Shaping a minibinder against a Salvia Bet v I family protein

The surface this binder covers combines an exposed strand edge, a long helix bearing both greasy and charged side chains, and a hydrophobic recess rimmed by loops. It belongs to a Bet v I/Major latex protein domain-containing protein from Salvia.

Target sequence: MATNKFEVEIELKTSPEKLWRNLKEYVTLFPKAMPDVIERVDVIEGDGRSVGTVYVSTSKPTEMSPVVSIIKERIEVVDDKKKILGYSILESDILEYYKNFKVVIYVGSNPKSDGALVKYTAEFNKANENVVVDLDIYKAFVVKLYMAVDAYLLKV

Starting binder, 66 residues: GQDNKVRITSEDGEARTRTAREAFLAALPKLVDAYVSGALPGFVAAVLAMATDEEKRVFRELLREQ

Every structure and outcome here is a computed view of the interface, and none is a laboratory measurement.

At the outset, the binder's strand pairs with the target strand running from Glu7 to Glu11. Its first helix lies against the target's long helix, its second reaches toward target Ile71, Tyr138 and Phe141, and its third meets target Met64 and Lys144. Each design is made from, and compared with, the best one so far, called the incumbent.

The first design swaps leucine 40 to lysine and isoleucine 8 to leucine. Predicted affinity is retained from the incumbent. In the loop before the second helix, Lys40 still touches target Ile94 and Tyr97 but loses Asp93, despite its complementary charge. On the strand, Leu8 meets target Val8 and Lys139 as isoleucine does. Neither swap is kept.

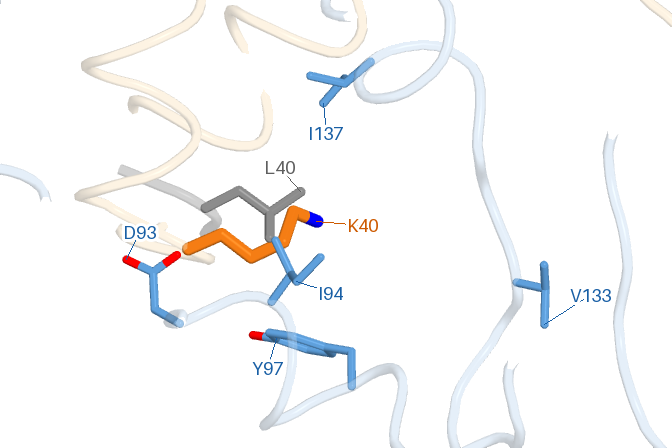
Leucine 40 to lysine, with the old side chain gray, the new one orange, and target residues including Asp93, Ile94 and Tyr97 blue. The close-ups each come from a single predicted structure, whose polar contacts are dashed; the description keeps to bonds found in a majority of the models.

Swapping valine 6 to alanine together with threonine 52 to aspartate is expected to leave binding as is. The smaller Ala6 still reaches target Ile10 and Val143 from the strand, and loop position 52 only grazes target Lys144 with either residue. The incumbent stays.

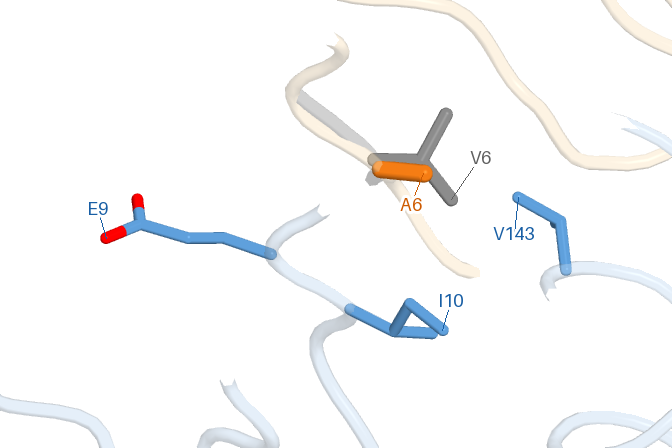
Valine 6 to alanine, beside target Glu9, Ile10 and Val143.

For binding to the target, threonine 9 to leucine is predicted to be inconsequential. This strand residue pairs with target Glu7 through its backbone, which leucine does equally well. The added side-chain contact with Glu7 brings no evident reward, and the swap is dropped.

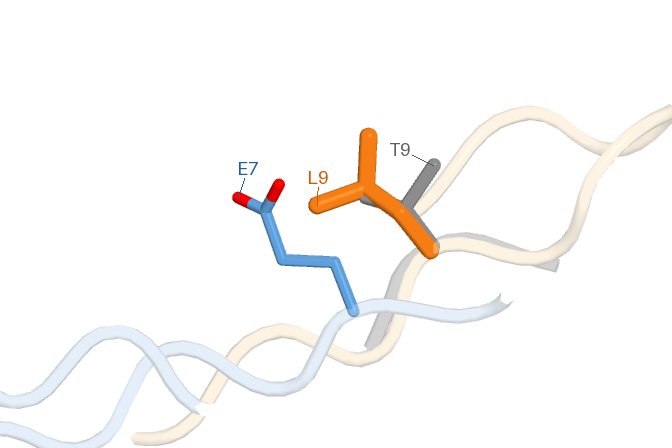
Threonine 9 to leucine, opposite target Glu7.

After alanine 49 to valine, the binder shows a predicted gain in affinity over the incumbent. Ala49, on the second helix, only skims target Asp36, Val37 and Thr62, whereas valine rests against Asp36 and Val37. Its extra methyl groups probably close a gap beside that target loop. This design becomes the incumbent.

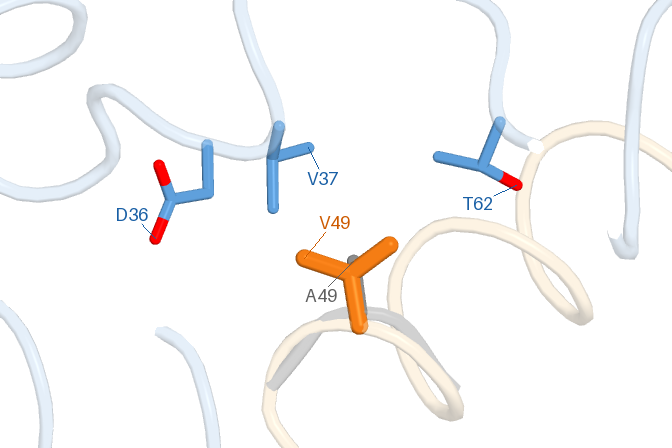
Alanine 49 to valine, near target Asp36, Val37 and Thr62.

With asparagine 4 to glutamine, modelled affinity improves over the incumbent. In the loop leading into the strand, either amide hydrogen-bonds to target Asp150 and the backbone of target Glu11 while lying against Met147. Glutamine, one methylene longer, also reaches target Lys13. Gaining reach without giving up polar bonds may explain the benefit, and Gln4 is carried forward.

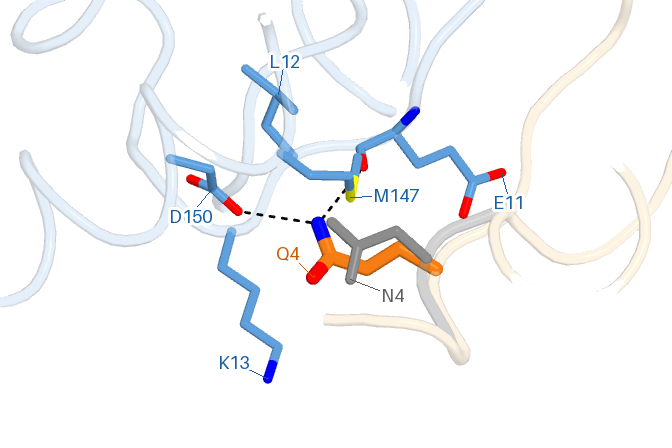
Asparagine 4 to glutamine, among target Glu11, Lys13, Met147 and Asp150.

Lysine 5 to leucine is expected to leave binding unchanged. Both residues pair backbone to backbone with target Glu11 and lean against it. The positive charge therefore seems to add little at this strand position, even beside an acid. Lys5 stays.

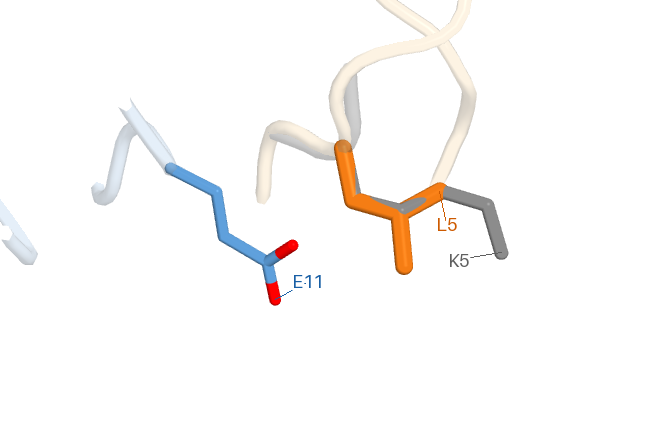
Lysine 5 to leucine, opposite target Glu11.

For binding, phenylalanine 43 to aspartate is predicted to be severely harmful. From the second helix, the ring nestles among target Ile71, Asp93, Tyr138 and Phe141. Aspartate hydrogen-bonds to target Ser92 and, through its backbone, to Ser69, but it loses the aromatic neighbours and brings a negative charge close to Asp93. Repulsion and the cost of burying a carboxylate likely outweigh the new bonds. The swap is discarded.

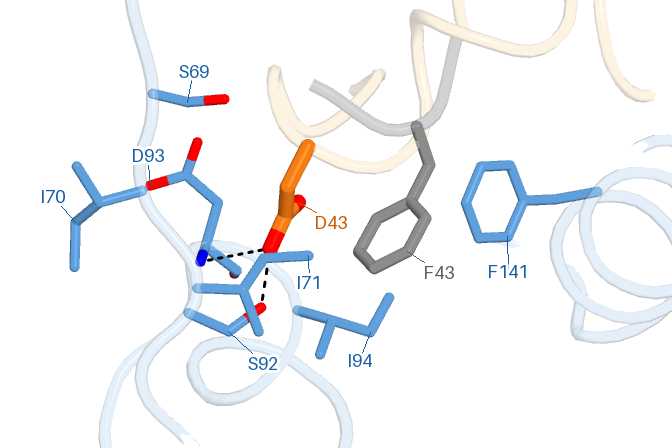
Phenylalanine 43 to aspartate, among target Ser69, Ile71, Ser92, Asp93 and Phe141.

After alanine 39 to isoleucine, computed affinity is on a par with the incumbent's. The larger loop residue keeps target Val133 and adds Tyr97, but the binder's neighbouring Leu40 loses its own contact with Val133. The packing may simply be redistributed, and Ala39 remains.

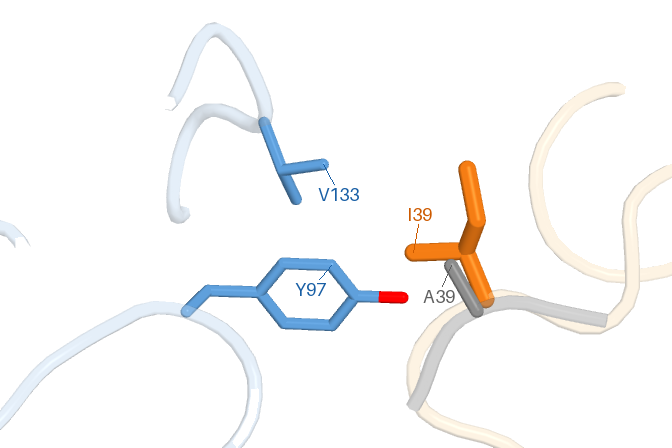
Alanine 39 to isoleucine, near target Tyr97 and Val133.

The next design swaps alanine 20 to valine and phenylalanine 24 to asparagine. Predicted affinity improves over the incumbent. Both sit on the first helix, where Val20 keeps the contact with target Met147, and Asn24 keeps target Lys144 but gives up Ala140. Elsewhere, binder Val47 now meets that Ala140, binder Tyr35 settles against target Met64, and the backbone of binder Met50 hydrogen-bonds to target Lys144. The helices may be seating more snugly, though neither swap can be credited alone. Both are carried forward.

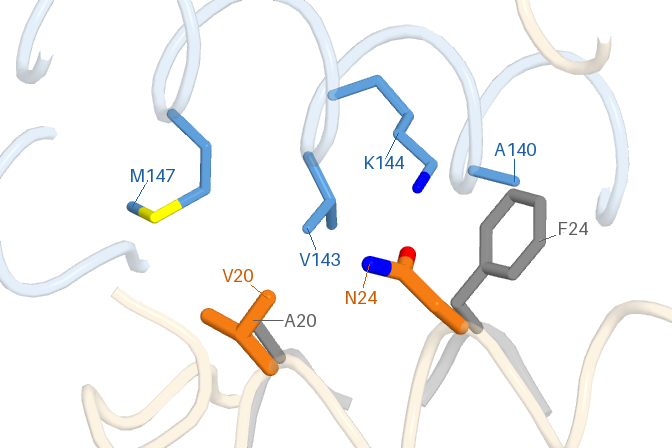
Alanine 20 to valine and phenylalanine 24 to asparagine, along target Ala140, Val143, Lys144 and Met147.

Lysine 30 to methionine is expected to make no real difference to binding. On the first helix, lysine forms salt bridges with target Asp134 and Asp136, while methionine merely touches Asp136. Salt bridges near solvent often yield little net energy because water competes for the charges, which may apply here. The incumbent stands.

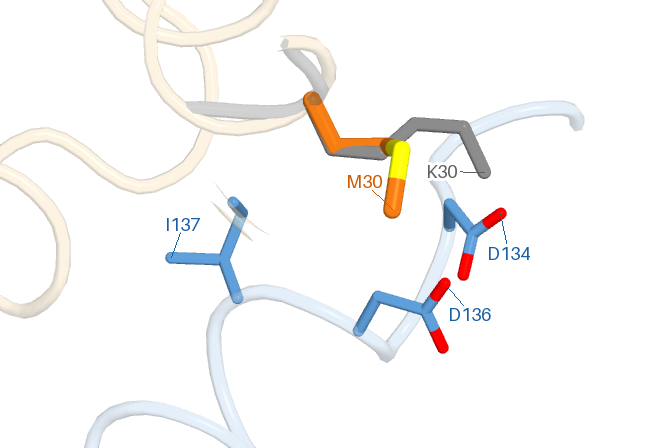
Lysine 30 to methionine, facing target Asp134, Asp136 and Ile137.

For modelled binding, alanine 46 to leucine is inconsequential. This second-helix position keeps target Phe141 and gains Ser69, but binder Val49 loses target Asp36 and binder Tyr35 loses target Met64. Gains and losses across the interface may cancel, and the swap is left behind.

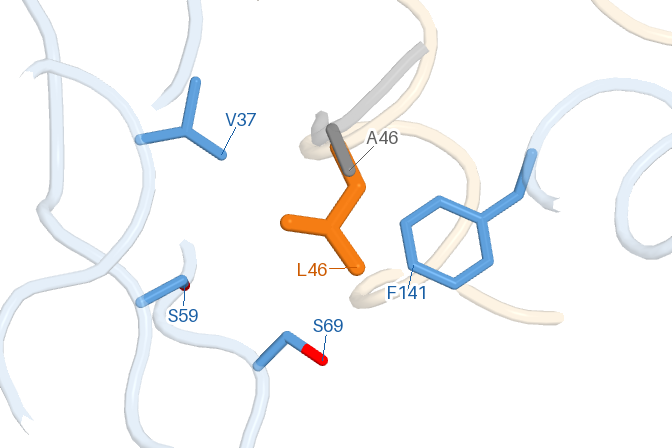
Alanine 46 to leucine, near target Val37, Ser69 and Phe141.

After phenylalanine 43 to tyrosine, the binder is predicted to match the incumbent's affinity. The ring holds its place among target Ile71, Tyr138 and Phe141, adding contact with Asp93 and a hydrogen bond to Ser92. An uncharged hydroxyl appears tolerable here, though its bond may only repay the cost of shedding water. Phe43 stays.

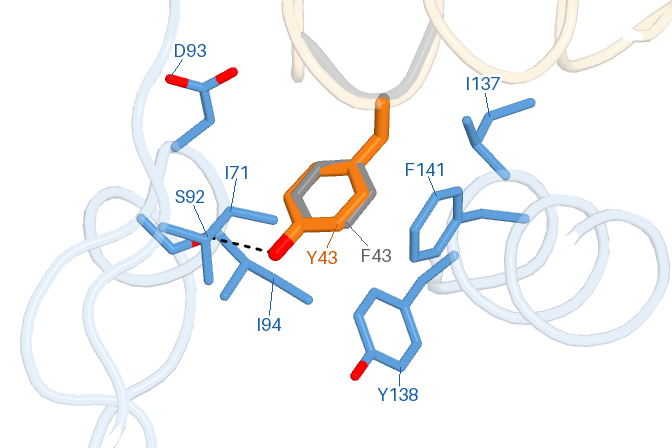
Phenylalanine 43 to tyrosine, among target Ile71, Ser92, Asp93, Tyr138 and Phe141.

With lysine 5 to histidine and proline 41 to histidine, computed affinity is retained. His5 preserves the bonds to target Glu11, again suggesting that the backbone does the work there. At the start of the second helix, His41 keeps target Asp93 and adds Val67, while binder Leu40 and Leu48 lose touch with target Asp93 and Met64, respectively. Neither swap is adopted.

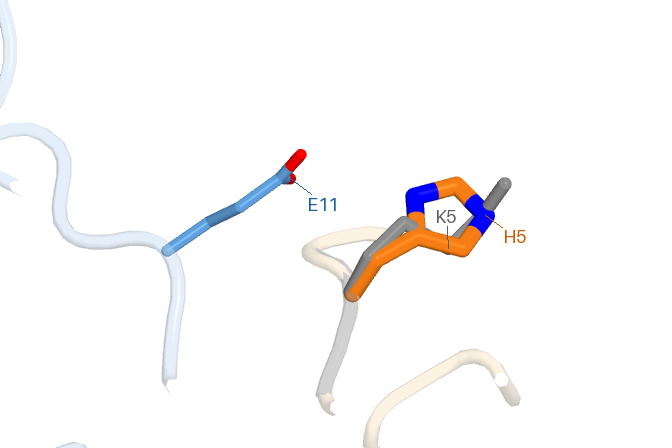
Lysine 5 to histidine, opposite target Glu11.

Methionine 50 to glutamine is expected to leave binding where it is. Similar in length, glutamine still reaches target Met34, Val37 and Lys144 from the second helix and preserves the backbone bond to Lys144. It loses target Phe141 at no apparent cost. Met50 remains.

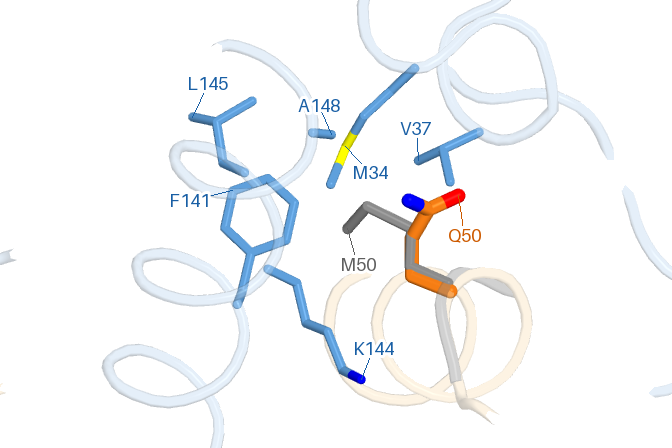
Methionine 50 to glutamine, among target Met34, Val37, Phe141 and Lys144.

For binding to the target, lysine 30 to arginine is predicted to be neutral. Arginine reproduces the salt bridges to target Asp134 and Asp136. Since uncharged methionine fares about as well, this position seems permissive, and the incumbent keeps its lysine.

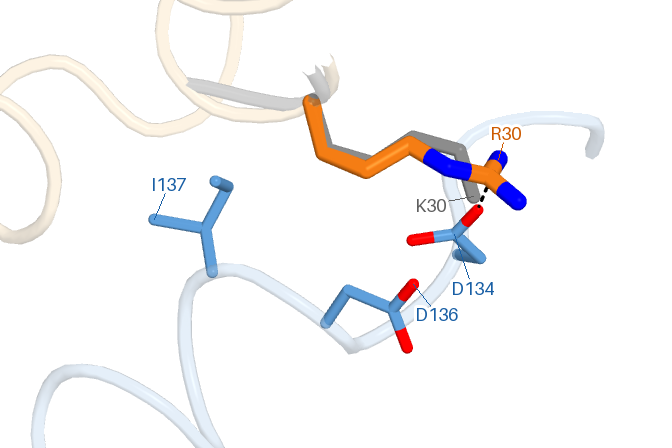
Lysine 30 to arginine, facing target Asp134, Asp136 and Ile137.

After leucine 48 to alanine, the binder shows a predicted loss in affinity relative to the incumbent. Both residues touch target Met64 from the second helix, but a lone methyl group presumably covers much less of it. Contacts also shift elsewhere, with binder Leu31 losing target Ile137 and binder Glu11 losing target Phe124, so the cause may not be purely local. Leu48 stays.

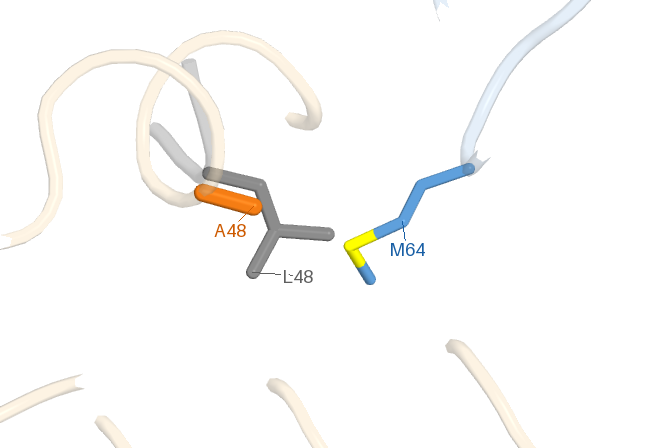
Leucine 48 to alanine, beside target Met64.

With alanine 46 to isoleucine, modelled affinity holds at the incumbent's level. Isoleucine keeps target Phe141 and adds Val37, while binder Met50 loses its contact with Phe141. As with leucine here, extra bulk seems to come at a neighbour's expense, and the swap is not kept.

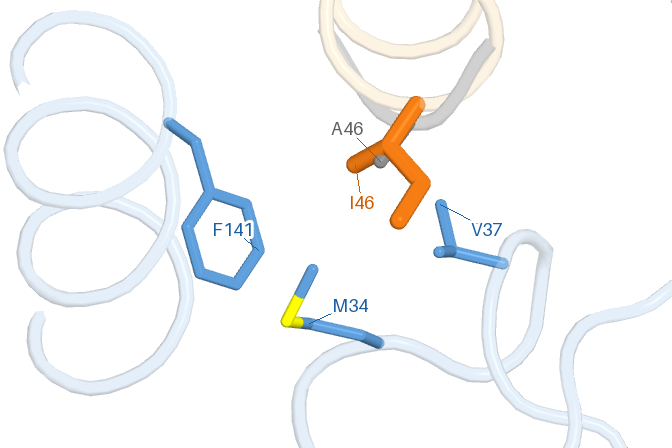
Alanine 46 to isoleucine, near target Met34, Val37 and Phe141.

Phenylalanine 43 to valine is expected to leave binding about as is. Valine gives up target Ile71 and Phe141, keeps Tyr138 and picks up Ile137. A ring thus appears dispensable, which points to charge, more than lost size, as the likely trouble with aspartate. The incumbent is unchanged.

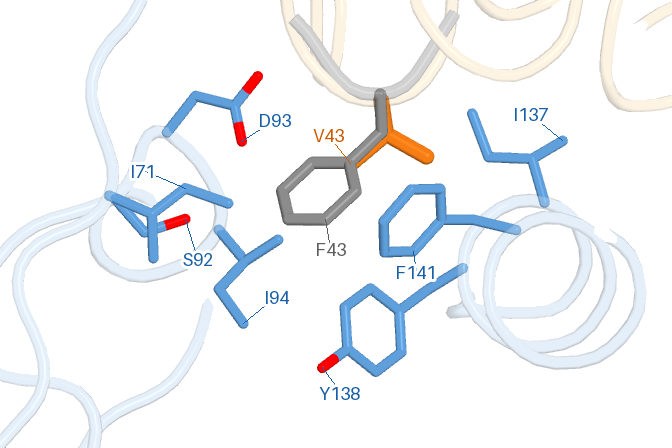
Phenylalanine 43 to valine, among target Ile71, Ile137, Tyr138 and Phe141.

The best design overall carries asparagine 4 to glutamine, alanine 20 to valine, phenylalanine 24 to asparagine and alanine 49 to valine. Its predicted binding is far better than that of the starting design, and its interface is modelled with confidence.

Final binder: GQDQKVRITSEDGEARTRTVREANLAALPKLVDAYVSGALPGFVAAVLVMATDEEKRVFRELLREQ

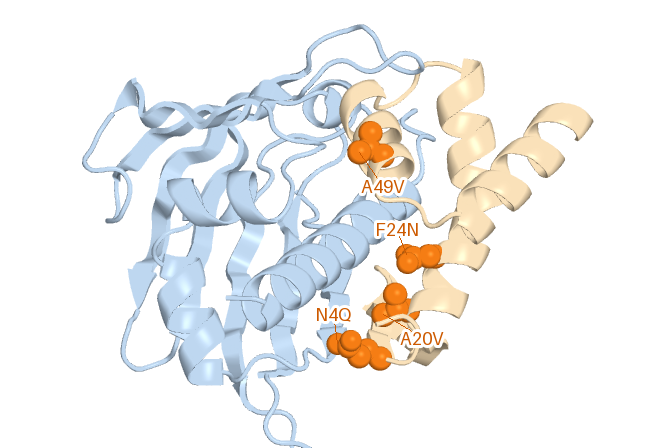
The final complex, with the target pale blue, the binder pale orange, and the side chains that differ from the start as orange spheres.

Against this target, the predictions favor a binder that pairs a strand with the exposed strand edge and presents a largely hydrophobic helix to the recess. Along the binder's strand, positions 5, 6, 8 and 9 accept the swaps tried, so backbone pairing seems to matter more than side-chain identity. Just before the strand, they favor glutamine at position 4, an amide long enough to reach target Lys13 while bonding to Glu11 and Asp150. On the first helix, they favor Val20 and Asn24 as a pair, facing target Met147 and Lys144, while a positive charge at binder position 30 is optional.

On the second helix, the predictions favor an uncharged, mostly hydrophobic residue at position 43, where phenylalanine, tyrosine and valine all serve. They also favor leucine at 48 against target Met64, and valine at 49 against target Asp36 and Val37. Extra bulk at binder positions 39 and 46 earns nothing. The changes to avoid are trimming binder Leu48 to alanine and, above all, placing a negative charge at binder position 43, next to target Asp93.